Q: The target is a nucleotidyltransferase substrate binding protein of the HI0074 family, from unclassified Candidatus Dependentiae.

Target sequence: MERLNQKLASAQKALMRFEEALVKMEAQGEISDYELIRDSVIQRFEFTYEMTWRLLRLFLEKVKLVSLDQLTSPRQIFRVAAQVNILSSADLKIVSDIIEDRNKTTHTYDEEVAEEIAHKLRLYADFMKSIIEQTFLSYYYILRYDSVCAKSAHPEYFFEEKMYRGRIAVNNFW

Starting binder: SREAERREAEAELMRLFRRMNQLLEQLRPLYEAGDPADAPEIARLRREVDETHQRFLEVFRFLARRFGFSIRDFFALAQ

Predicted structure:
Amino acid sequence: MERLNQKLASAQKALMRFEEALVKMEAQGEISDYELIRDSVIQRFEFTYEMTWRLLRLFLEKVKLVSLDQLTSPRQIFRVAAQVNILSSADLKIVSDIIEDRNKTTHTYDEEVAEEIAHKLRLYADFMKSIIEQTFLSYYYILRYDSVCAKSAHPEYFFEEKMYRGRIAVNNFW
Amino acid sequence: SREAERREAEAELMRLFRRMNQLLEQLRPLYEAGDPADAPEIARLRREVDETHQRFLEVFRFLARRFGFSIRDFFALAQ
């Protein structure tokens, strides 16, 4: 099974590439270059979104001990993530928008659809960054708790010895 | 002012972080003595650590959303 620290690093790398492309799109003045860059940014949004909910699923399963039966769709995964304070209940509106726009990316051959999505991508990147960072802080807390308490963890933070032994490389996230 | 608001939130974030460290250090000798995990003092301290961590996450989220505060910023303050 993939370790949580590896999934954290993968999600952060996807986000970083998404943000790099966003900077180019936001600065782009050439029409032909703009459309090519925009399509690339939309593709990176898709990948970052997938890495984000896969990270959350693994965290909720392995750290919060949520049954996989409750984590069967991205919408359910984000809803449970709100219950464990990775995001607020108010944030679930943004989640609905992200899910809807992710589904619309199959129609980005339509310029109006692509442009509508593109206008929201900075907001979506900032939101997914918040999710990834909140997940990291929750995991970092568990590592600190374990270093003090050894075998006895708070029930919500229980994890297997093999899973937590990997050291998070803090500099890789920044 | 906006700068004062940020500094106040950063100070609260660091207070919560230090409080979590203090609580964990109170738990350490109880676990080293072999006290049962459901002992009343251990249960109380664990709840307090958890509550403090939840507030820490909320303050971090506020700082991130309002000021672009990042994990890198947090670790710079914590050094």

A: Every structure and every effect of a sequence change discussed here is computed, not measured.

Q: What does E58Q+R72W do to the starting binder?

A: It is predicted to be very harmful. Binder position 58 only grazes target Asn85 either way. In helix 3, Arg72 rests against target Trp174 and hydrogen-bonds to its backbone, while tryptophan gives up both contacts and lies on target Val170. That may be the cost, though the mutations are not separated. The starting design remains the parent.

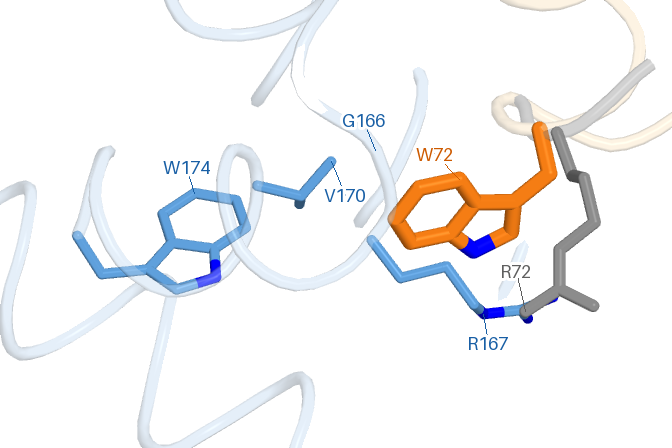
R72W near target Val170 and Trp174, with the old side chain gray, the new one orange and target residues blue. Throughout, dashed lines are the polar contacts of just the one model drawn; the text counts only contacts that most of the models share.

Q: And R46Q+F69V?

A: The predicted effect is negative. Binder Gln46, in helix 2, keeps arginine's hydrogen bond to target Tyr145 and its contact with His154, but no longer packs against the tyrosine. Loop position 69 hardly reaches target Glu133 before or after. Either mutation could be responsible.

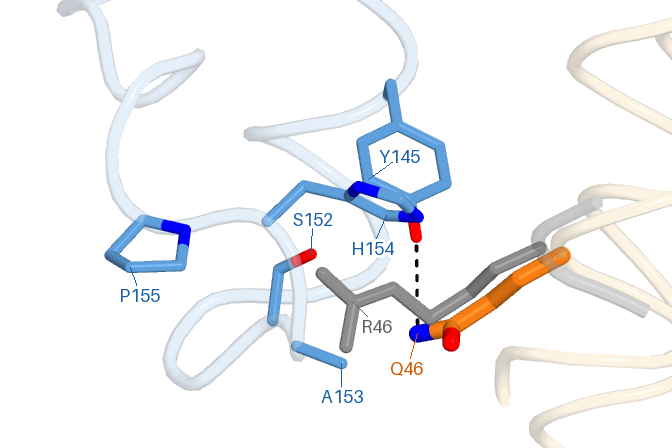
R46Q beside target Tyr145 and His154.

Q: What happens with Y31R?

A: This candidate is predicted to be harmful. Tyr31, in binder helix 1, touches target Cys149 and hydrogen-bonds to Tyr145. Arginine keeps only the Cys149 contact, and binder Phe74 and Phe75 lose packing further away. A flexible chain may hold this end less well than a ring.

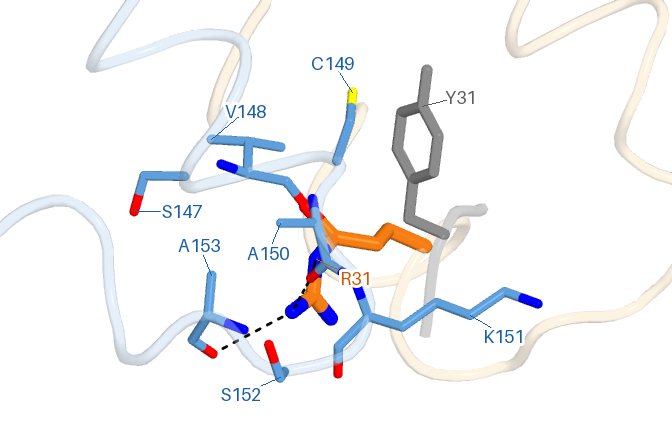
Y31R near target Val148, Cys149 and Lys151.

Q: How does L24V fare?

A: Its predicted effect is negative. Leu24, in binder helix 1, spans target Arg144, Tyr145 and Val148. Valine reaches only Val148, so it is probably too short for this patch.

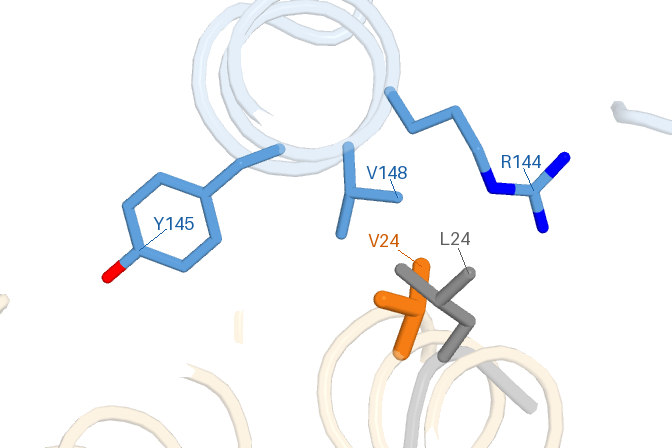
L24V facing target Arg144, Tyr145 and Val148.

Q: What about Y31D+H53Q?

A: The pair is predicted to be strongly harmful. Binder Asp31, like arginine there, loses the hydrogen bond to target Tyr145. In helix 2, Gln53 keeps histidine's contact with target Tyr141 and adds a hydrogen bond to the Ser138 backbone, but binder Gln54 loses its bonds to target Asn85. The mutations' shares are unknown.

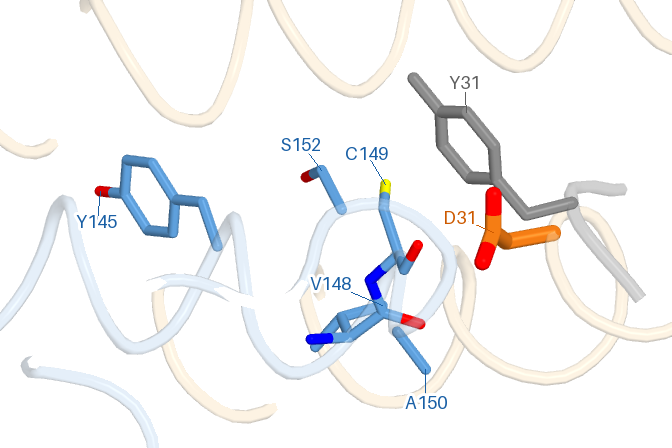
Y31D near target Tyr145 and Cys149.

Q: And F17L+R28M?

A: The predicted effect is strongly negative. In the parent's helix 1, Phe17 lies against target Arg144 and Arg28 against Val148. The candidate has no reliably predicted placement on the target, so its contacts cannot explain the result.

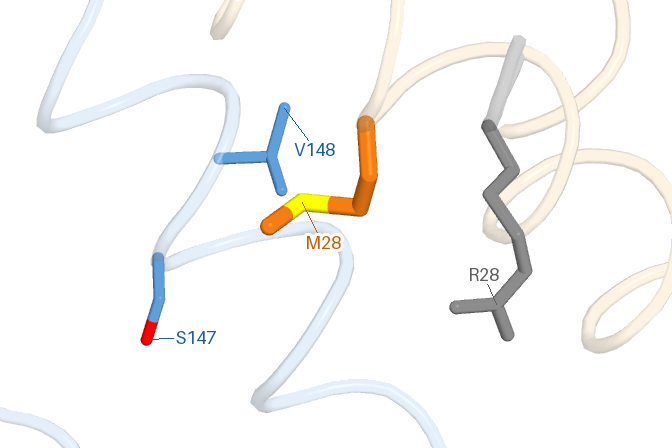
R28M near target Ser147 and Val148.

Q: What comes of R46Q+R72K?

A: It is predicted to be harmful. Binder Gln46 holds on to target Tyr145 but loses His154, while Lys72 reproduces both of arginine's contacts with target Trp174. Both candidates carrying R46Q fall behind, which hints that arginine's reach or charge matters there, though neither isolates it.

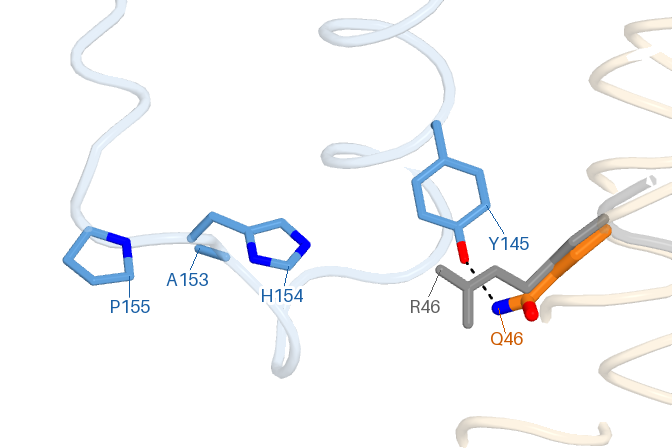
R46Q with target Tyr145, Ala153 and His154.

Q: What does F60L do?

A: It has a large negative predicted effect. Phe60, in binder helix 2, packs against target Glu133 and Leu137. Leucine keeps Leu137 and trades Glu133 for Gln134, while binder Leu57 slips off Leu137. A flat ring may fit here better than a branched chain.

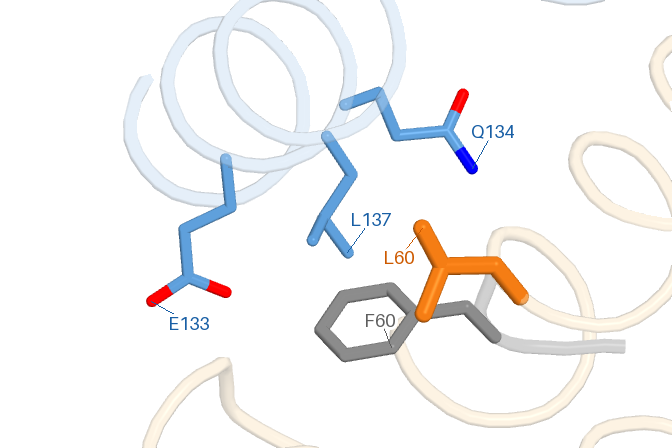
F60L facing target Glu133, Gln134 and Leu137.

Q: How about R61A+I71Q?

A: Together they are predicted to be very harmful. Binder Arg61, in helix 2, hydrogen-bonds to target Asn85 and touches Leu87. Binder Ile71, in helix 3, nestles among target Glu133, Phe136, Leu137 and Trp174. No dependable arrangement emerges for the candidate. Removing the hydrogen-bonding group or putting a polar amide in a largely oily site could each explain that.

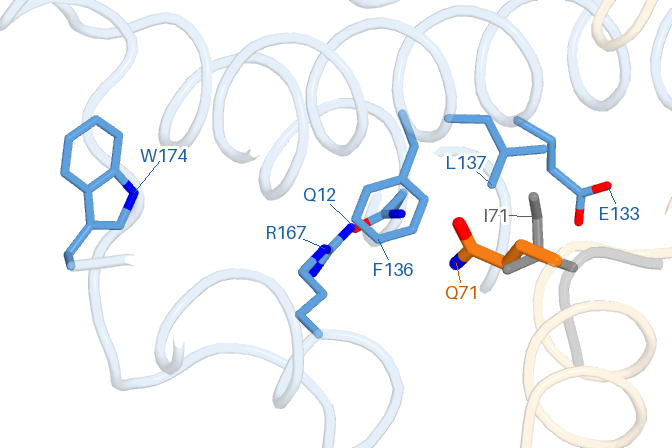
I71Q among target Glu133, Phe136, Leu137 and Trp174.

Q: And F17L alone?

A: The predicted effect is strongly negative. Binder Phe17 covers target Arg144, whereas leucine finds no lasting contact. An aromatic face suits arginine's flat, charged end, which may be what leucine lacks. This mutation could by itself account for the poor showing of F17L+R28M.

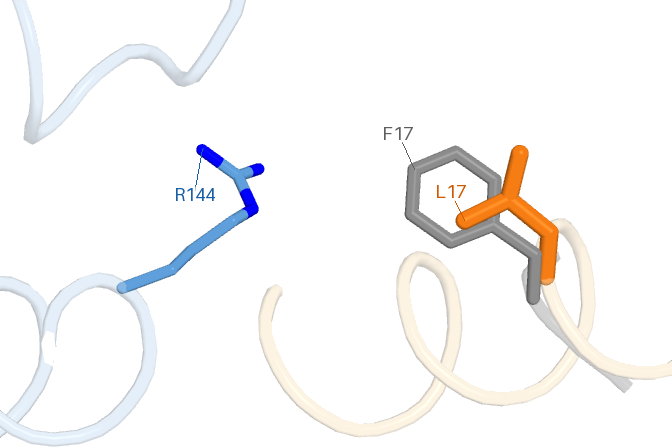
F17L beside target Arg144.

Q: What follows from F60P?

A: It is predicted to be highly harmful. Binder Pro60 retains target Leu137 but loses Glu133, and binder Arg65 loses its hydrogen bond to target Ser130. Proline offers no aromatic face and lacks the backbone NH that a helix needs, so it may also distort helix 2.

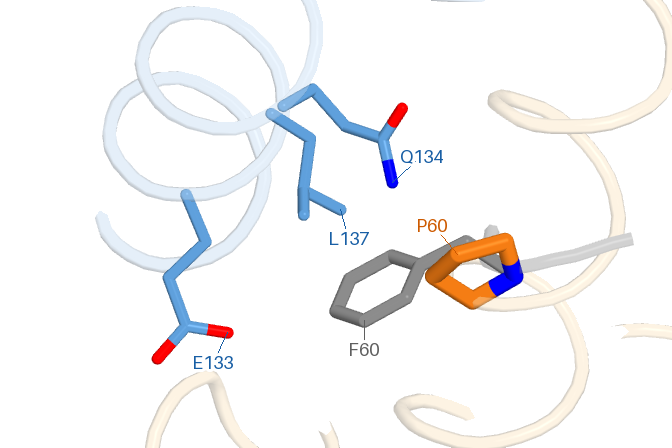
F60P near target Glu133, Gln134 and Leu137.

Q: What about R46Y+L57G?

A: The predicted effect is large and negative. Binder Tyr46 still packs against target Tyr145, but without the hydrogen bond or the His154 contact. Gly57 keeps a backbone bond to target Gln134 yet has no side chain to cover Leu137. Glycine also tends to loosen helices, so both mutations are plausible causes.

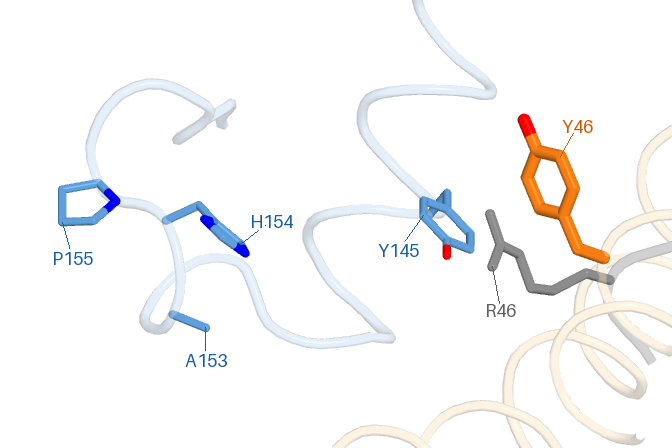
R46Y near target Tyr145 and His154.

Q: How does H53F fare?

A: It is predicted to be helpful. Binder His53 touches only target Tyr141, while phenylalanine covers Leu137, Ser138 and Tyr141. The larger, nonpolar ring probably fills this surface better. Binder Phe60 and Arg61 also gain contact with target Gln134, as Leu57 loses its backbone bond to it. This candidate becomes the parent.

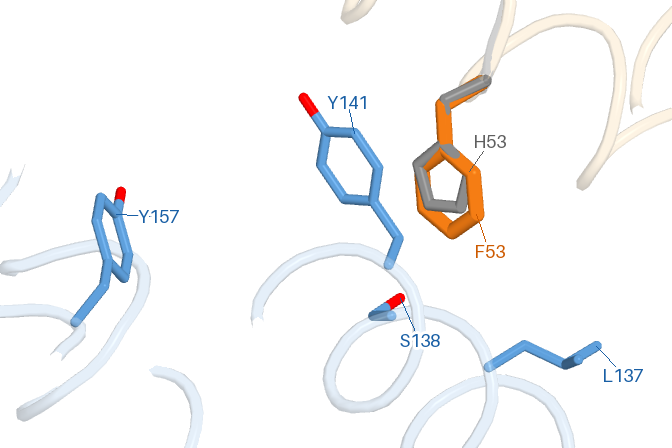
H53F against target Leu137, Ser138 and Tyr141.

Q: And F60H+I71V on that parent?

A: The predicted effect is positive. Binder His60 keeps target Leu137 but lets go of Glu133 and Gln134. Val71 retains isoleucine's contacts with target Glu133, Phe136 and Leu137 and adds Tyr164, while binder Leu57 regains its bond to target Gln134. Slightly smaller side chains may let the helices settle, with histidine preserving the flat ring that leucine and proline lack. Neither mutation can be credited alone, and both pass into the new parent.

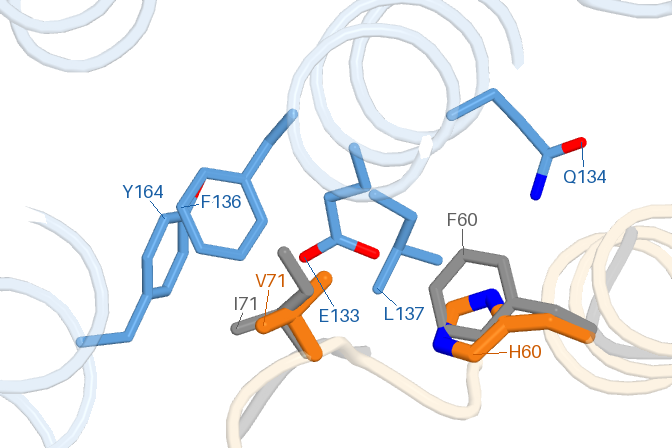
F60H+I71V near target Glu133, Phe136, Leu137 and Tyr164, with the old binder laid onto the new pose.

Q: What does E32A do?

A: It is predicted to be harmless, with no clear gain. Glu32, in binder helix 1, only brushes target Lys151, and alanine makes no persistent contact. The opposite charges apparently contribute little. The parent stays as it is.

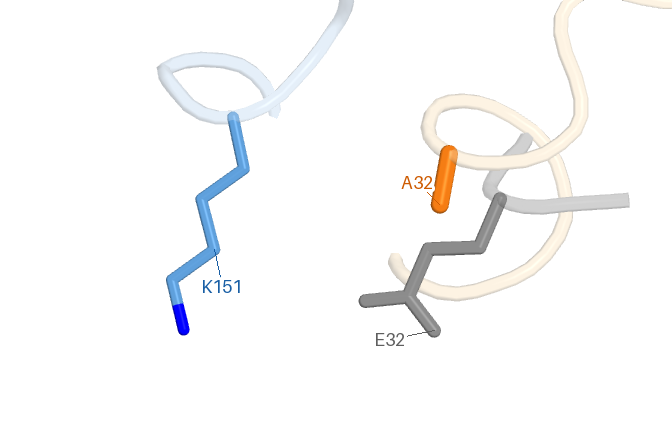
E32A near target Lys151.

Q: What about F53H+H60F?

A: This double reversion is predicted to be harmful. Binder His53 shrinks back to touching only target Tyr141. Phe60 recovers target Glu133 and Gln134, but binder Leu57 loses its contacts with target Asn85 and Gln134. Val71 alone therefore does not sustain the improvement, although the two reversions are not separated.

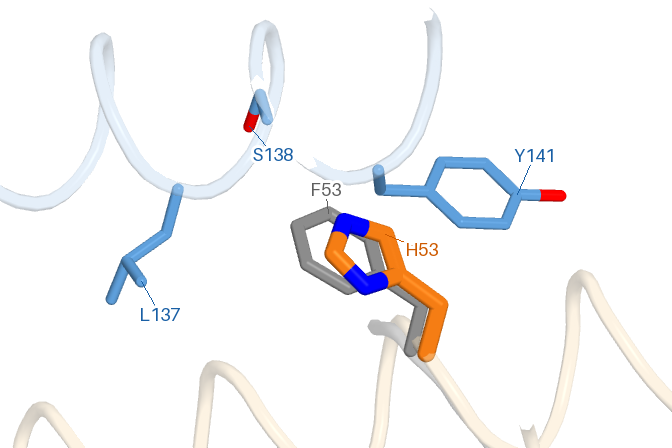
F53H facing target Leu137, Ser138 and Tyr141.

Q: And L24F?

A: The predicted effect is neutral. Binder Leu24 now touches target Tyr145 and Val148, and phenylalanine extends this to Tyr141 and Arg144. The contacts do not explain why the wider coverage brings no gain. Leucine seems large enough, and the parent keeps it.

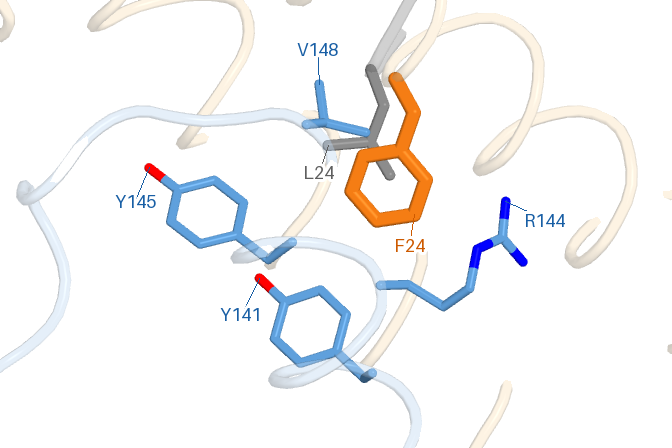
L24F among target Tyr141, Arg144, Tyr145 and Val148.

Q: Which design comes out best overall?

A: The one carrying H53F+F60H+I71V, which is predicted to be far better than the start and has a confidently modelled interface.

Its sequence: SREAERREAEAELMRLFRRMNQLLEQLRPLYEAGDPADAPEIARLRREVDETFQRFLEVHRFLARRFGFSVRDFFALAQ

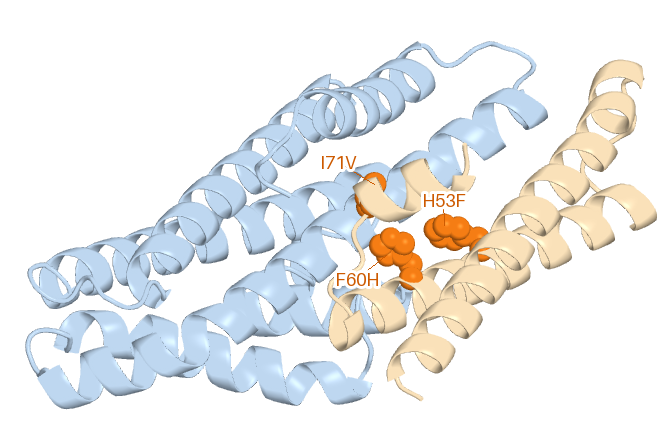
The final complex, with the target pale blue, the binder pale orange and the side chains that differ from the start as orange spheres.

Q: What does this target want from a binder?

A: The predictions favor nonpolar cover along the target helix bearing Phe136, Leu137 and Tyr141. Binder Phe53 has the clearest support, with Phe56, Leu57 and Phe74 also gathered around target Leu137 and Phe75 on Phe136. A flat ring at binder position 60 and a branched nonpolar residue at 71 suit the same area, with histidine and valine the best pairing tried. In helix 1, the predictions favor leucine or phenylalanine at 24, tyrosine at 31 and phenylalanine at 17, although Phe17 is not among the final modelled contacts.

Polar contacts surround this core: binder Asn21 to target Arg144, Arg46 to Tyr145, Gln54 and Arg61 to Asn85, Arg65 to Asp91 and Arg72 to the Trp174 backbone. These look worth keeping, though none is tested alone.

The predictions argue against binder leucine at 17, valine at 24, arginine at 31, and leucine or proline at 60. Glycine at 57, alanine at 61, glutamine at 71, tryptophan at 72 and replacing Arg46 are also suspect, but only on the evidence of paired mutations.